Binder design against a Savagea pullulanase

The target is a pullulanase from Savagea, a type of enzyme that cleaves branch linkages in starch-like sugars, and the sequence used here may be just one domain of it.

Target sequence: MEIQLKEIERIEDPTGILAGVREEVHFVVRFEDEEDELYRADGIGVRLLIHVDEQAILAHFIYETADGAILQYELDEDELQALYEHYAQNK

Starting binder, a 93-residue minibinder: GFFDQFSLEELKEMYVVNKEKFKKVLMRIIQLLRMIAKGVGDEEELKEELREKVAQEEEYLKILKELKEAIKRKRKELGLPPKGPISAAAASQ

The predicted pose of the binder on its target:
Amino acid sequence: MEIQLKEIERIEDPTGILAGVREEVHFVVRFEDEEDELYRADGIGVRLLIHVDEQAILAHFIYETADGAILQYELDEDELQALYEHYAQNK
Amino acid sequence: GFFDQFSLEELKEMYVVNKEKFKKVLMRIIQLLRMIAKGVGDEEELKEELREKVAQEEEYLKILKELKEAIKRKRKELGLPPKGPISAAAASQ
Repeated sequence: MEIQLKEIERIEDPTGILAGVREEVHFVVRFEDEEDELYRADGIGVRLLIHVDEQAILAHFIYETADGAILQYELDEDELQALYEHYAQNK
Repeated sequence: GFFDQFSLEELKEMYVVNKEKFKKVLMRIIQLLRMIAKGVGDEEELKEELREKVAQEEEYLKILKELKEAIKRKRKELGLPPKGPISAAAASQ
């Protein structure tokens, strides 16, 4: 699995109503196994919602890079951990 | 748990529906925060809606977590891979 971090956006909360700090992270991810249902020659988009203080992924969404269509799949725990570690190294 | 009574296909459908609603709640939260930051609209009304959306977000996170675990358990019971399509409509012929 090849990971390319594209963007980290801090979600600003001037109200204090959100519990803790959140960031939204965008990746492009390429799977090496062409038989993987998530394999695309140009990769897929992955967006994470991160709870910074708990060091946790609150949610993830997977997209087609071409048109932004949501893919109805879930990444497994190892894939999510790899994305989190890449994010943590580059934030 | 409550979700273990449903078939794998029912669980997948429930997950897709709830994830779409969850996404809308997340988008609204971000929009509300931006409106409040810009001073657009009635700040107290926007804060009240924000509190409602945060509560909804917490509820969806719980539901989606429980559904995801139920799907994983159901797949294990059926001898299926732990990873696969979530939507019943994603399975073409």

The site on the target spans a set of strands, including Arg22, Glu24, Leu49 and Ala59 to Phe61, and two flanking loop regions, roughly Ile11 to Ala19 and Ile70 to Asp76. The binder faces it with its first two helices and a later loop. All structures and binding changes here are a computer model's predictions, not experimental observations.

Each variant is compared with the baseline, meaning the best design so far, and every change is made to the binder.

1. I30V/K83S. Ile30, in the first helix, grazes the target's Ile11, and Lys83, in the loop, forms a salt bridge with the target's Glu79. Set against the starting design, this variant is indistinguishable in predicted binding, so the baseline stays. Val30 brushes the target's Ile11 and Glu24, while Ser83 holds no lasting contact. The loop's salt bridge appears dispensable.

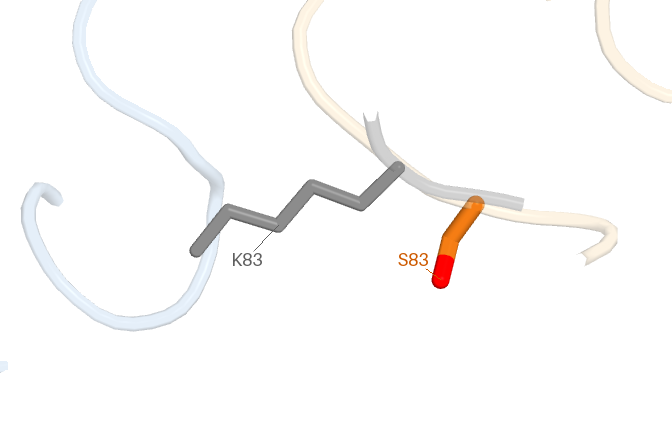
K83S, with the old binder laid onto the new pose and no target residue near enough to draw; in the close-ups, old side chains are gray, new ones orange and target residues blue. Here and below, any dashes link polar atoms that lie close in one sampled model; the text counts only contacts that most of the models share.

2. A37S. Ala37, late in the first helix, only just reaches the target's Pro14. Predicted affinity is maintained, and the change is not kept. Ser37 makes the same glancing contact, so a hydroxyl at this edge seems to matter little.

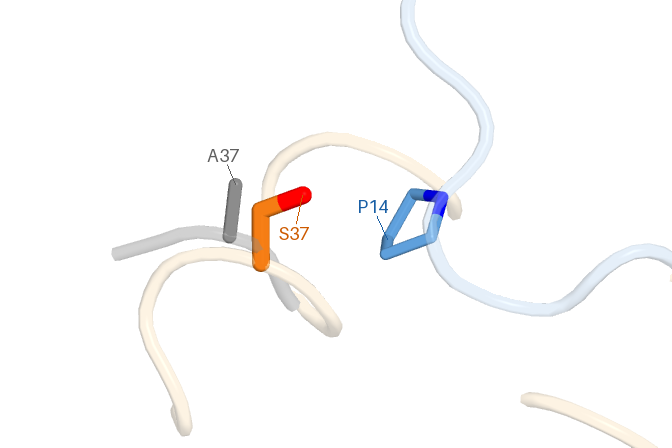
A37S beside the target's Pro14.

3. F22M. Phe22, in the first helix, rests on the target's Ala59. With this change, the binder is expected to bind about as strongly, so Phe22 stays. Met22 lightly touches the target's Ala59 and Phe61. A flexible hydrophobic side chain can apparently stand in for the ring.

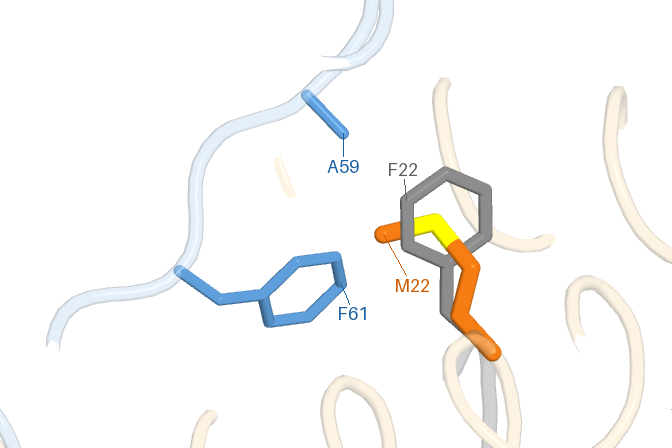
F22M with the target's Ala59 and Phe61.

4. E57D. Glu57, in the second helix, forms a salt bridge with the target's Arg22. Against the baseline, predicted binding is far superior, and this variant becomes the new baseline. Asp57 keeps the bridge with a side chain one carbon shorter. Elsewhere, binder Glu20 gains a hydrogen bond to target Gln72, binder Phe22 meets target Leu49, and binder Val54 meets target Ile17, although binder Leu33 loses target Leu18. The shorter acid may let the helices seat better while preserving the charge pair.

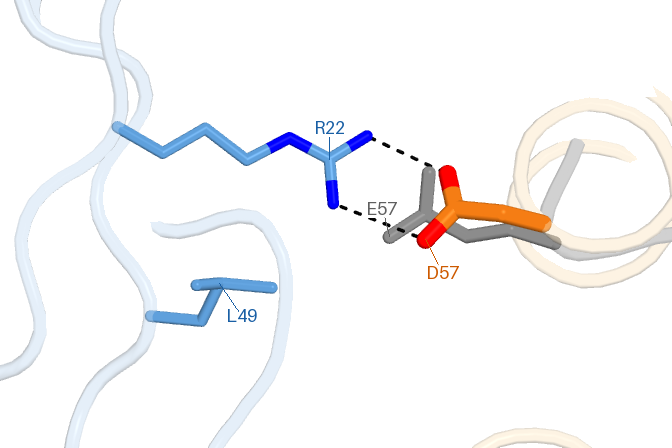
E57D with the target's Arg22 and Leu49.

5. K19E/L26K. Both positions are in the first helix. Lys19 hydrogen-bonds to the backbone of the target's His60, lies against its Phe61 and pairs with its Glu74, while Leu26 sits on the target's Leu49. Predicted affinity worsens sharply, and the pair is discarded. The model finds no convincing bound arrangement. An acid facing the target's Glu74 and a charge on a hydrophobic patch are both plausible causes, but this variant cannot separate them.

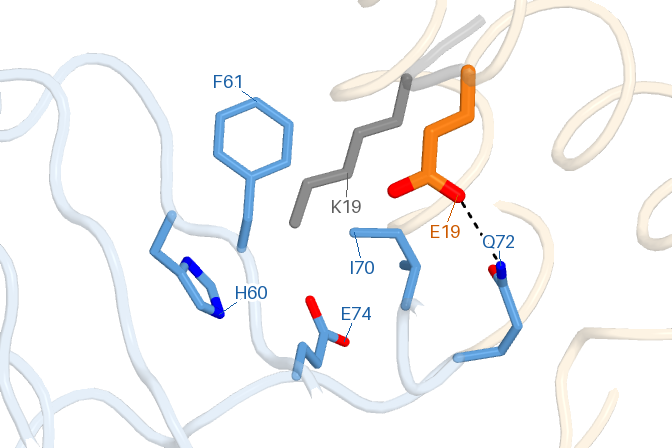
K19E with the target's His60, Phe61, Ile70, Gln72 and Glu74.

6. L50A/K83R. Leu50, in the second helix, leans on the target's Ile17, and Lys83 now merely skims the target's Glu77 and Asp78. Changed this way, the binder should bind about as strongly in the model, so the baseline stands. Ala50 hardly reaches the target's Ile17. Arg83 forms salt bridges with the target's Asp36 and Glu79 and lies against its Leu38, Glu74 and Leu75. The two changes may offset each other, or neither may matter much.

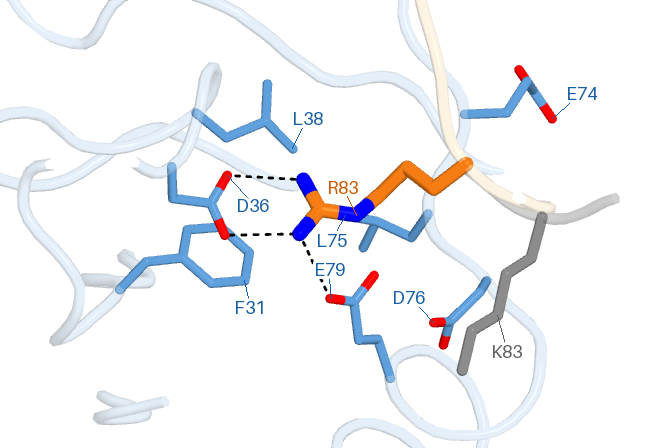
K83R, with the old binder laid onto the new pose, among target residues including Asp36, Leu38, Glu74, Leu75 and Glu79.

7. K19A. Lys19 ties the first helix to the target's His60 backbone, Phe61 and Glu74. This variant's computed binding is far inferior to the baseline's, and Lys19 is retained. Ala19 has no steady partner and the binder shifts, with its Tyr15 losing target Glu74 and its Glu20 losing target Gln72. Since only one residue changes, the lysine looks like an anchor: its long stem covers an aromatic ring while its amine serves both a backbone carbonyl and an acid.

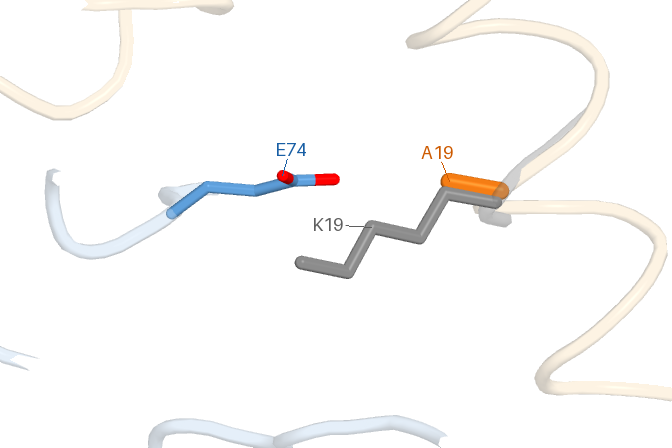
K19A, with the old binder laid onto the new pose, and the target's Glu74.

8. L33M. Leu33, in the first helix, lies against the target's Asp13. Modelled affinity holds level, and the change is not carried forward. Met33 spreads along the target's Ile11, Glu12 and Asp13, while binder Glu20 loses its hydrogen bond to target Gln72. Wider contact with this loop brings no evident net benefit.

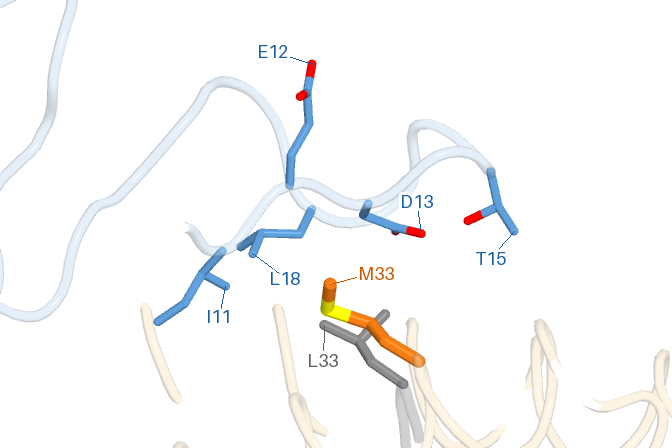
L33M with the target's Ile11, Glu12, Asp13, Thr15 and Leu18.

9. Y15A/R34E. In the first helix, Tyr15 both presses on and hydrogen-bonds to the target's Glu74, and Arg34 sits just within reach of the target's Glu9. With these changes, the binder is predicted to bind far less strongly, so both are dropped. No reliable binding pose emerges. Removing the ring may cost packing, and Glu34 may repel the target's Glu9, but the blame cannot be assigned to either alone.

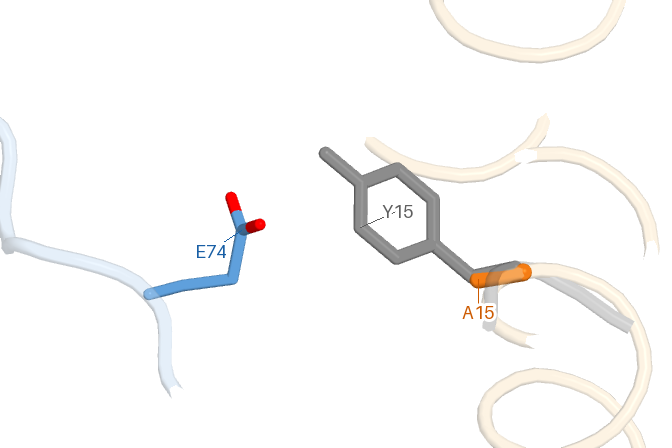
Y15A, with the variant laid onto the earlier design's pose, and the target's Glu74.

10. E58F. Glu58, in the second helix, has no regular contact with the target. Compared with the baseline, predicted binding is inferior, and Glu58 stays. Phe58 finds no partner either, and binder Val54 loses its packing against target Ile17. The ring may disturb how this helix sits, though the contacts say little about why.

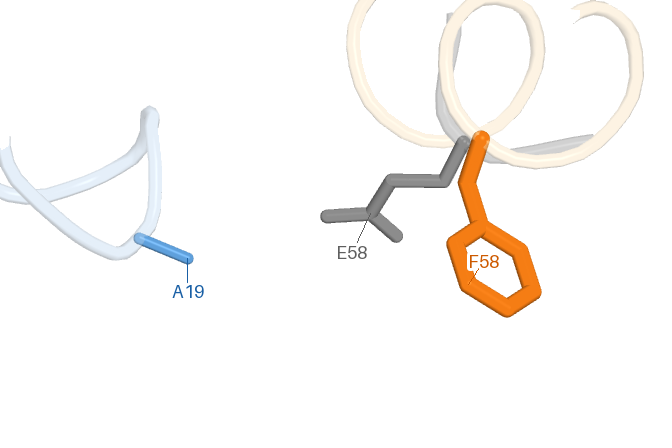
E58F near the target's Ala19.

11. K83Y. Lys83, in the loop, is in marginal contact with the target's Glu77 and Asp78. Predicted affinity is essentially unchanged, and so is the baseline. Tyr83 settles against the target's Asp76, and binder Arg34 forms a salt bridge with target Glu9. Serine, arginine and tyrosine have now all appeared at position 83 in variants that come out level, which suggests a permissive spot.

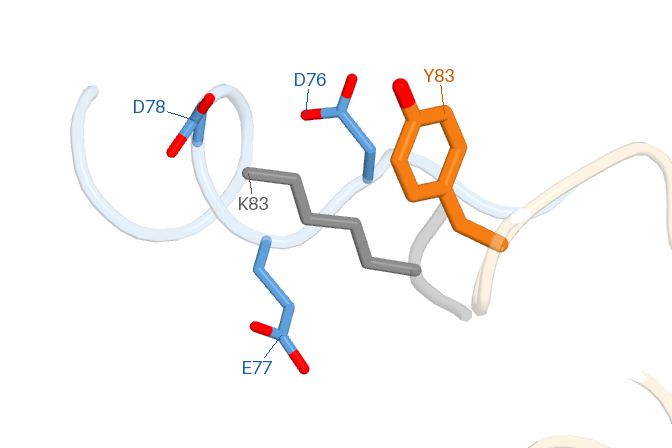
K83Y with the target's Asp76, Glu77 and Asp78.

12. Y15F/I30V. In the first helix, Tyr15 packs against and hydrogen-bonds to the target's Glu74, and Ile30 now rests on the target's Ile11. Given both changes, the binder is expected to bind more strongly, and this becomes the baseline. Phe15 keeps the packing without the hydrogen bond, and Val30 still meets the target's Ile11. Binder Arg34 bridges to target Glu9, and binder Ile86 gains a backbone-to-backbone hydrogen bond with target Gln72, which binder Glu20 releases. The tyrosine hydroxyl seems unnecessary. I30V also appeared in the neutral variant 1, but with a different partner and baseline, so neither change can take sole credit.

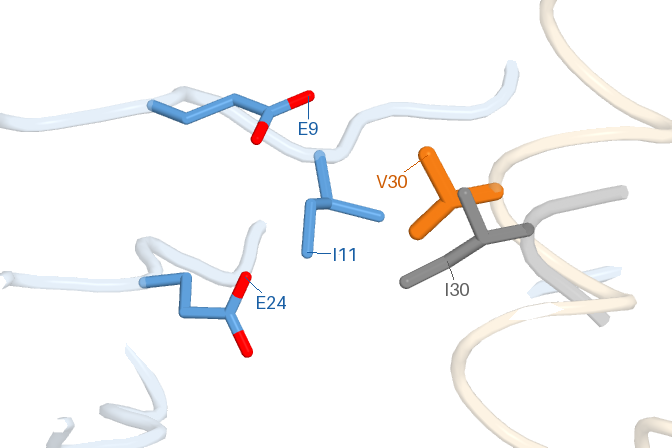
I30V with the target's Glu9, Ile11 and Glu24.

13. L26W/R51V. Leu26, in the first helix, contacts the target's Leu49, and Arg51, in the second, lies on the target's Ile17. Next to the baseline, this variant is superior in predicted binding and replaces it. Trp26 reaches the target's Ile11, Leu18, Arg22 and Leu49 and hydrogen-bonds to its Glu24. Val51 stays on the target's Ile17, and binder Ile36 and Leu50 pick up target Thr15, while the Val30 packing and Ile86 backbone bond from variant 12 are lost. The indole plausibly fills space that leucine leaves open, though valine may also help by suiting its hydrophobic partner.

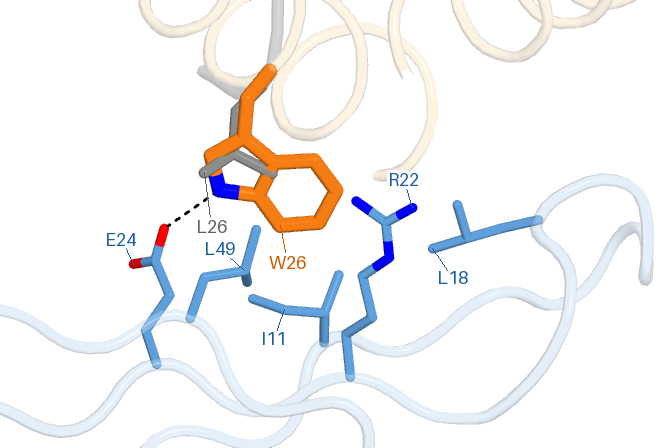
L26W with the target's Ile11, Leu18, Arg22, Glu24 and Leu49.

14. W26L/L33V. Trp26 spans the target's Ile11, Leu18, Arg22 and Leu49 and bonds to its Glu24, while Leu33, further along the same helix, touches the target's Asp13. Computed affinity falls steeply, and neither change is adopted. Leu26 reaches only the target's Leu49 and Phe61, whereas Val33 keeps the contact with target Asp13. Binder Phe22 also loses target Leu49, and binder Leu50 loses target Thr15. Losing the indole is the likelier cause, but a contribution from L33V cannot be excluded.

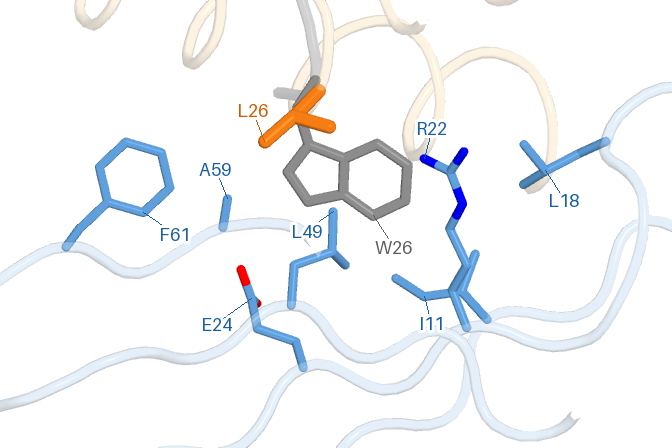
W26L with the target's Ile11, Leu18, Arg22, Glu24, Leu49, Ala59 and Phe61.

15. W26Y. Trp26 provides broad packing in the middle of the site and a hydrogen bond to the target's Glu24. With tyrosine there, the binder is predicted to bind less strongly, so Trp26 stays. Tyr26 still bonds to the target's Glu24 and lies against it and Leu49, but no longer covers the target's Ile11, Leu18 or Arg22. Binder Glu69 also comes close to the like-charged target Glu77. This single change suggests that the hydrogen bond is not enough and that the indole's breadth matters.

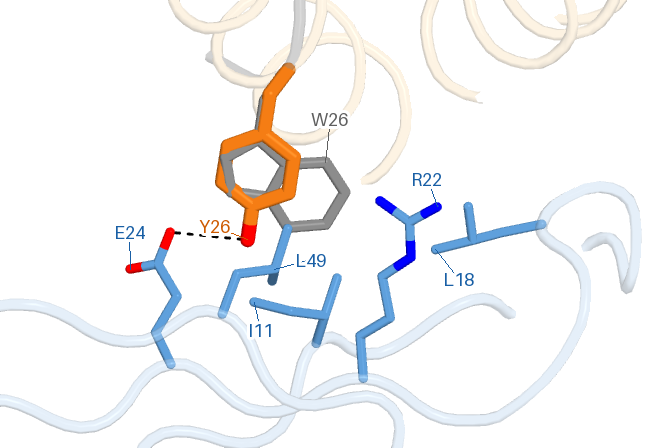
W26Y with the target's Ile11, Leu18, Arg22, Glu24 and Leu49.

16. E20S/A88R. Glu20, in the first helix, brushes the target's Gln72, and Ala88, in the third helix, has no stable contact. Measured against the baseline in the model, binding is inferior, and the pair is not kept. Neither new side chain engages the target. Binder Val54 loses target Ile17 and Leu18, and binder Asp57 loses its bridge to target Arg22. The effect seems indirect, and the contacts do not reveal which change causes it.

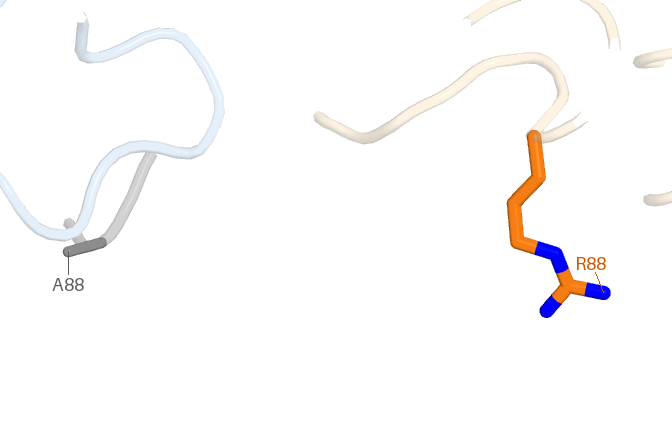
A88R, with the old binder laid onto the new pose and no target residue close enough to draw.

The best design overall is variant 13, which carries Y15F/L26W/I30V/R51V/E57D. It is predicted to bind far better than the starting design, with a confidently modelled interface.

Final sequence: GFFDQFSLEELKEMFVVNKEKFKKVWMRIVQLLRMIAKGVGDEEELKEELVEKVAQDEEYLKILKELKEAIKRKRKELGLPPKGPISAAAASQ

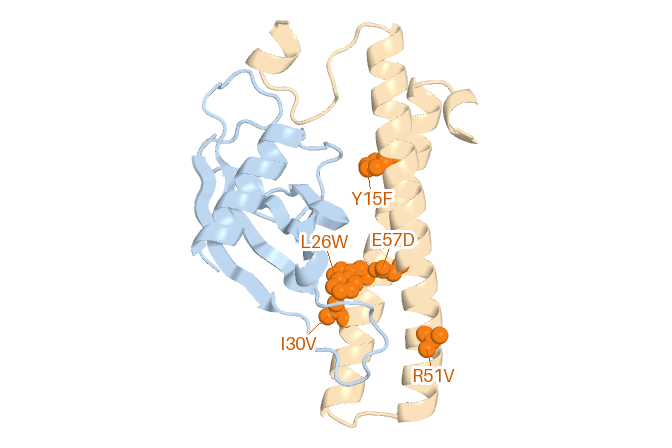
The whole final complex, with the target pale blue, the binder pale orange and the side chains that differ from the start as orange spheres.

The predictions favor a binder built around three positions. Position 19 wants lysine, reaching the target's His60 backbone, Phe61 and Glu74. Position 26 wants a broad aromatic with a hydrogen-bond donor for the target's Glu24, and tryptophan does best of those tried. Position 57 wants the short acid aspartate opposite the target's Arg22.

Around these, the favored design has a ring at position 15 against the target's Glu74, a hydrophobic residue at 22 over the target's Leu49, Ala59 and Phe61, and aliphatic side chains at 50, 51 and 54 on the target's Ile17. Binder Arg34, Lys68 and Lys72 meet the target's Glu9, Glu74 and Glu77, though their individual worth is untested. Binder positions 37 and 83 look tolerant, and added contacts from 33 or 83 bring no predicted gain.

The predictions argue against trimming Lys19, shrinking Trp26 or putting phenylalanine at 58. On the weaker evidence of paired changes, they also disfavor acids at 19 or 34, lysine at 26, alanine at 15 and the E20S/A88R combination.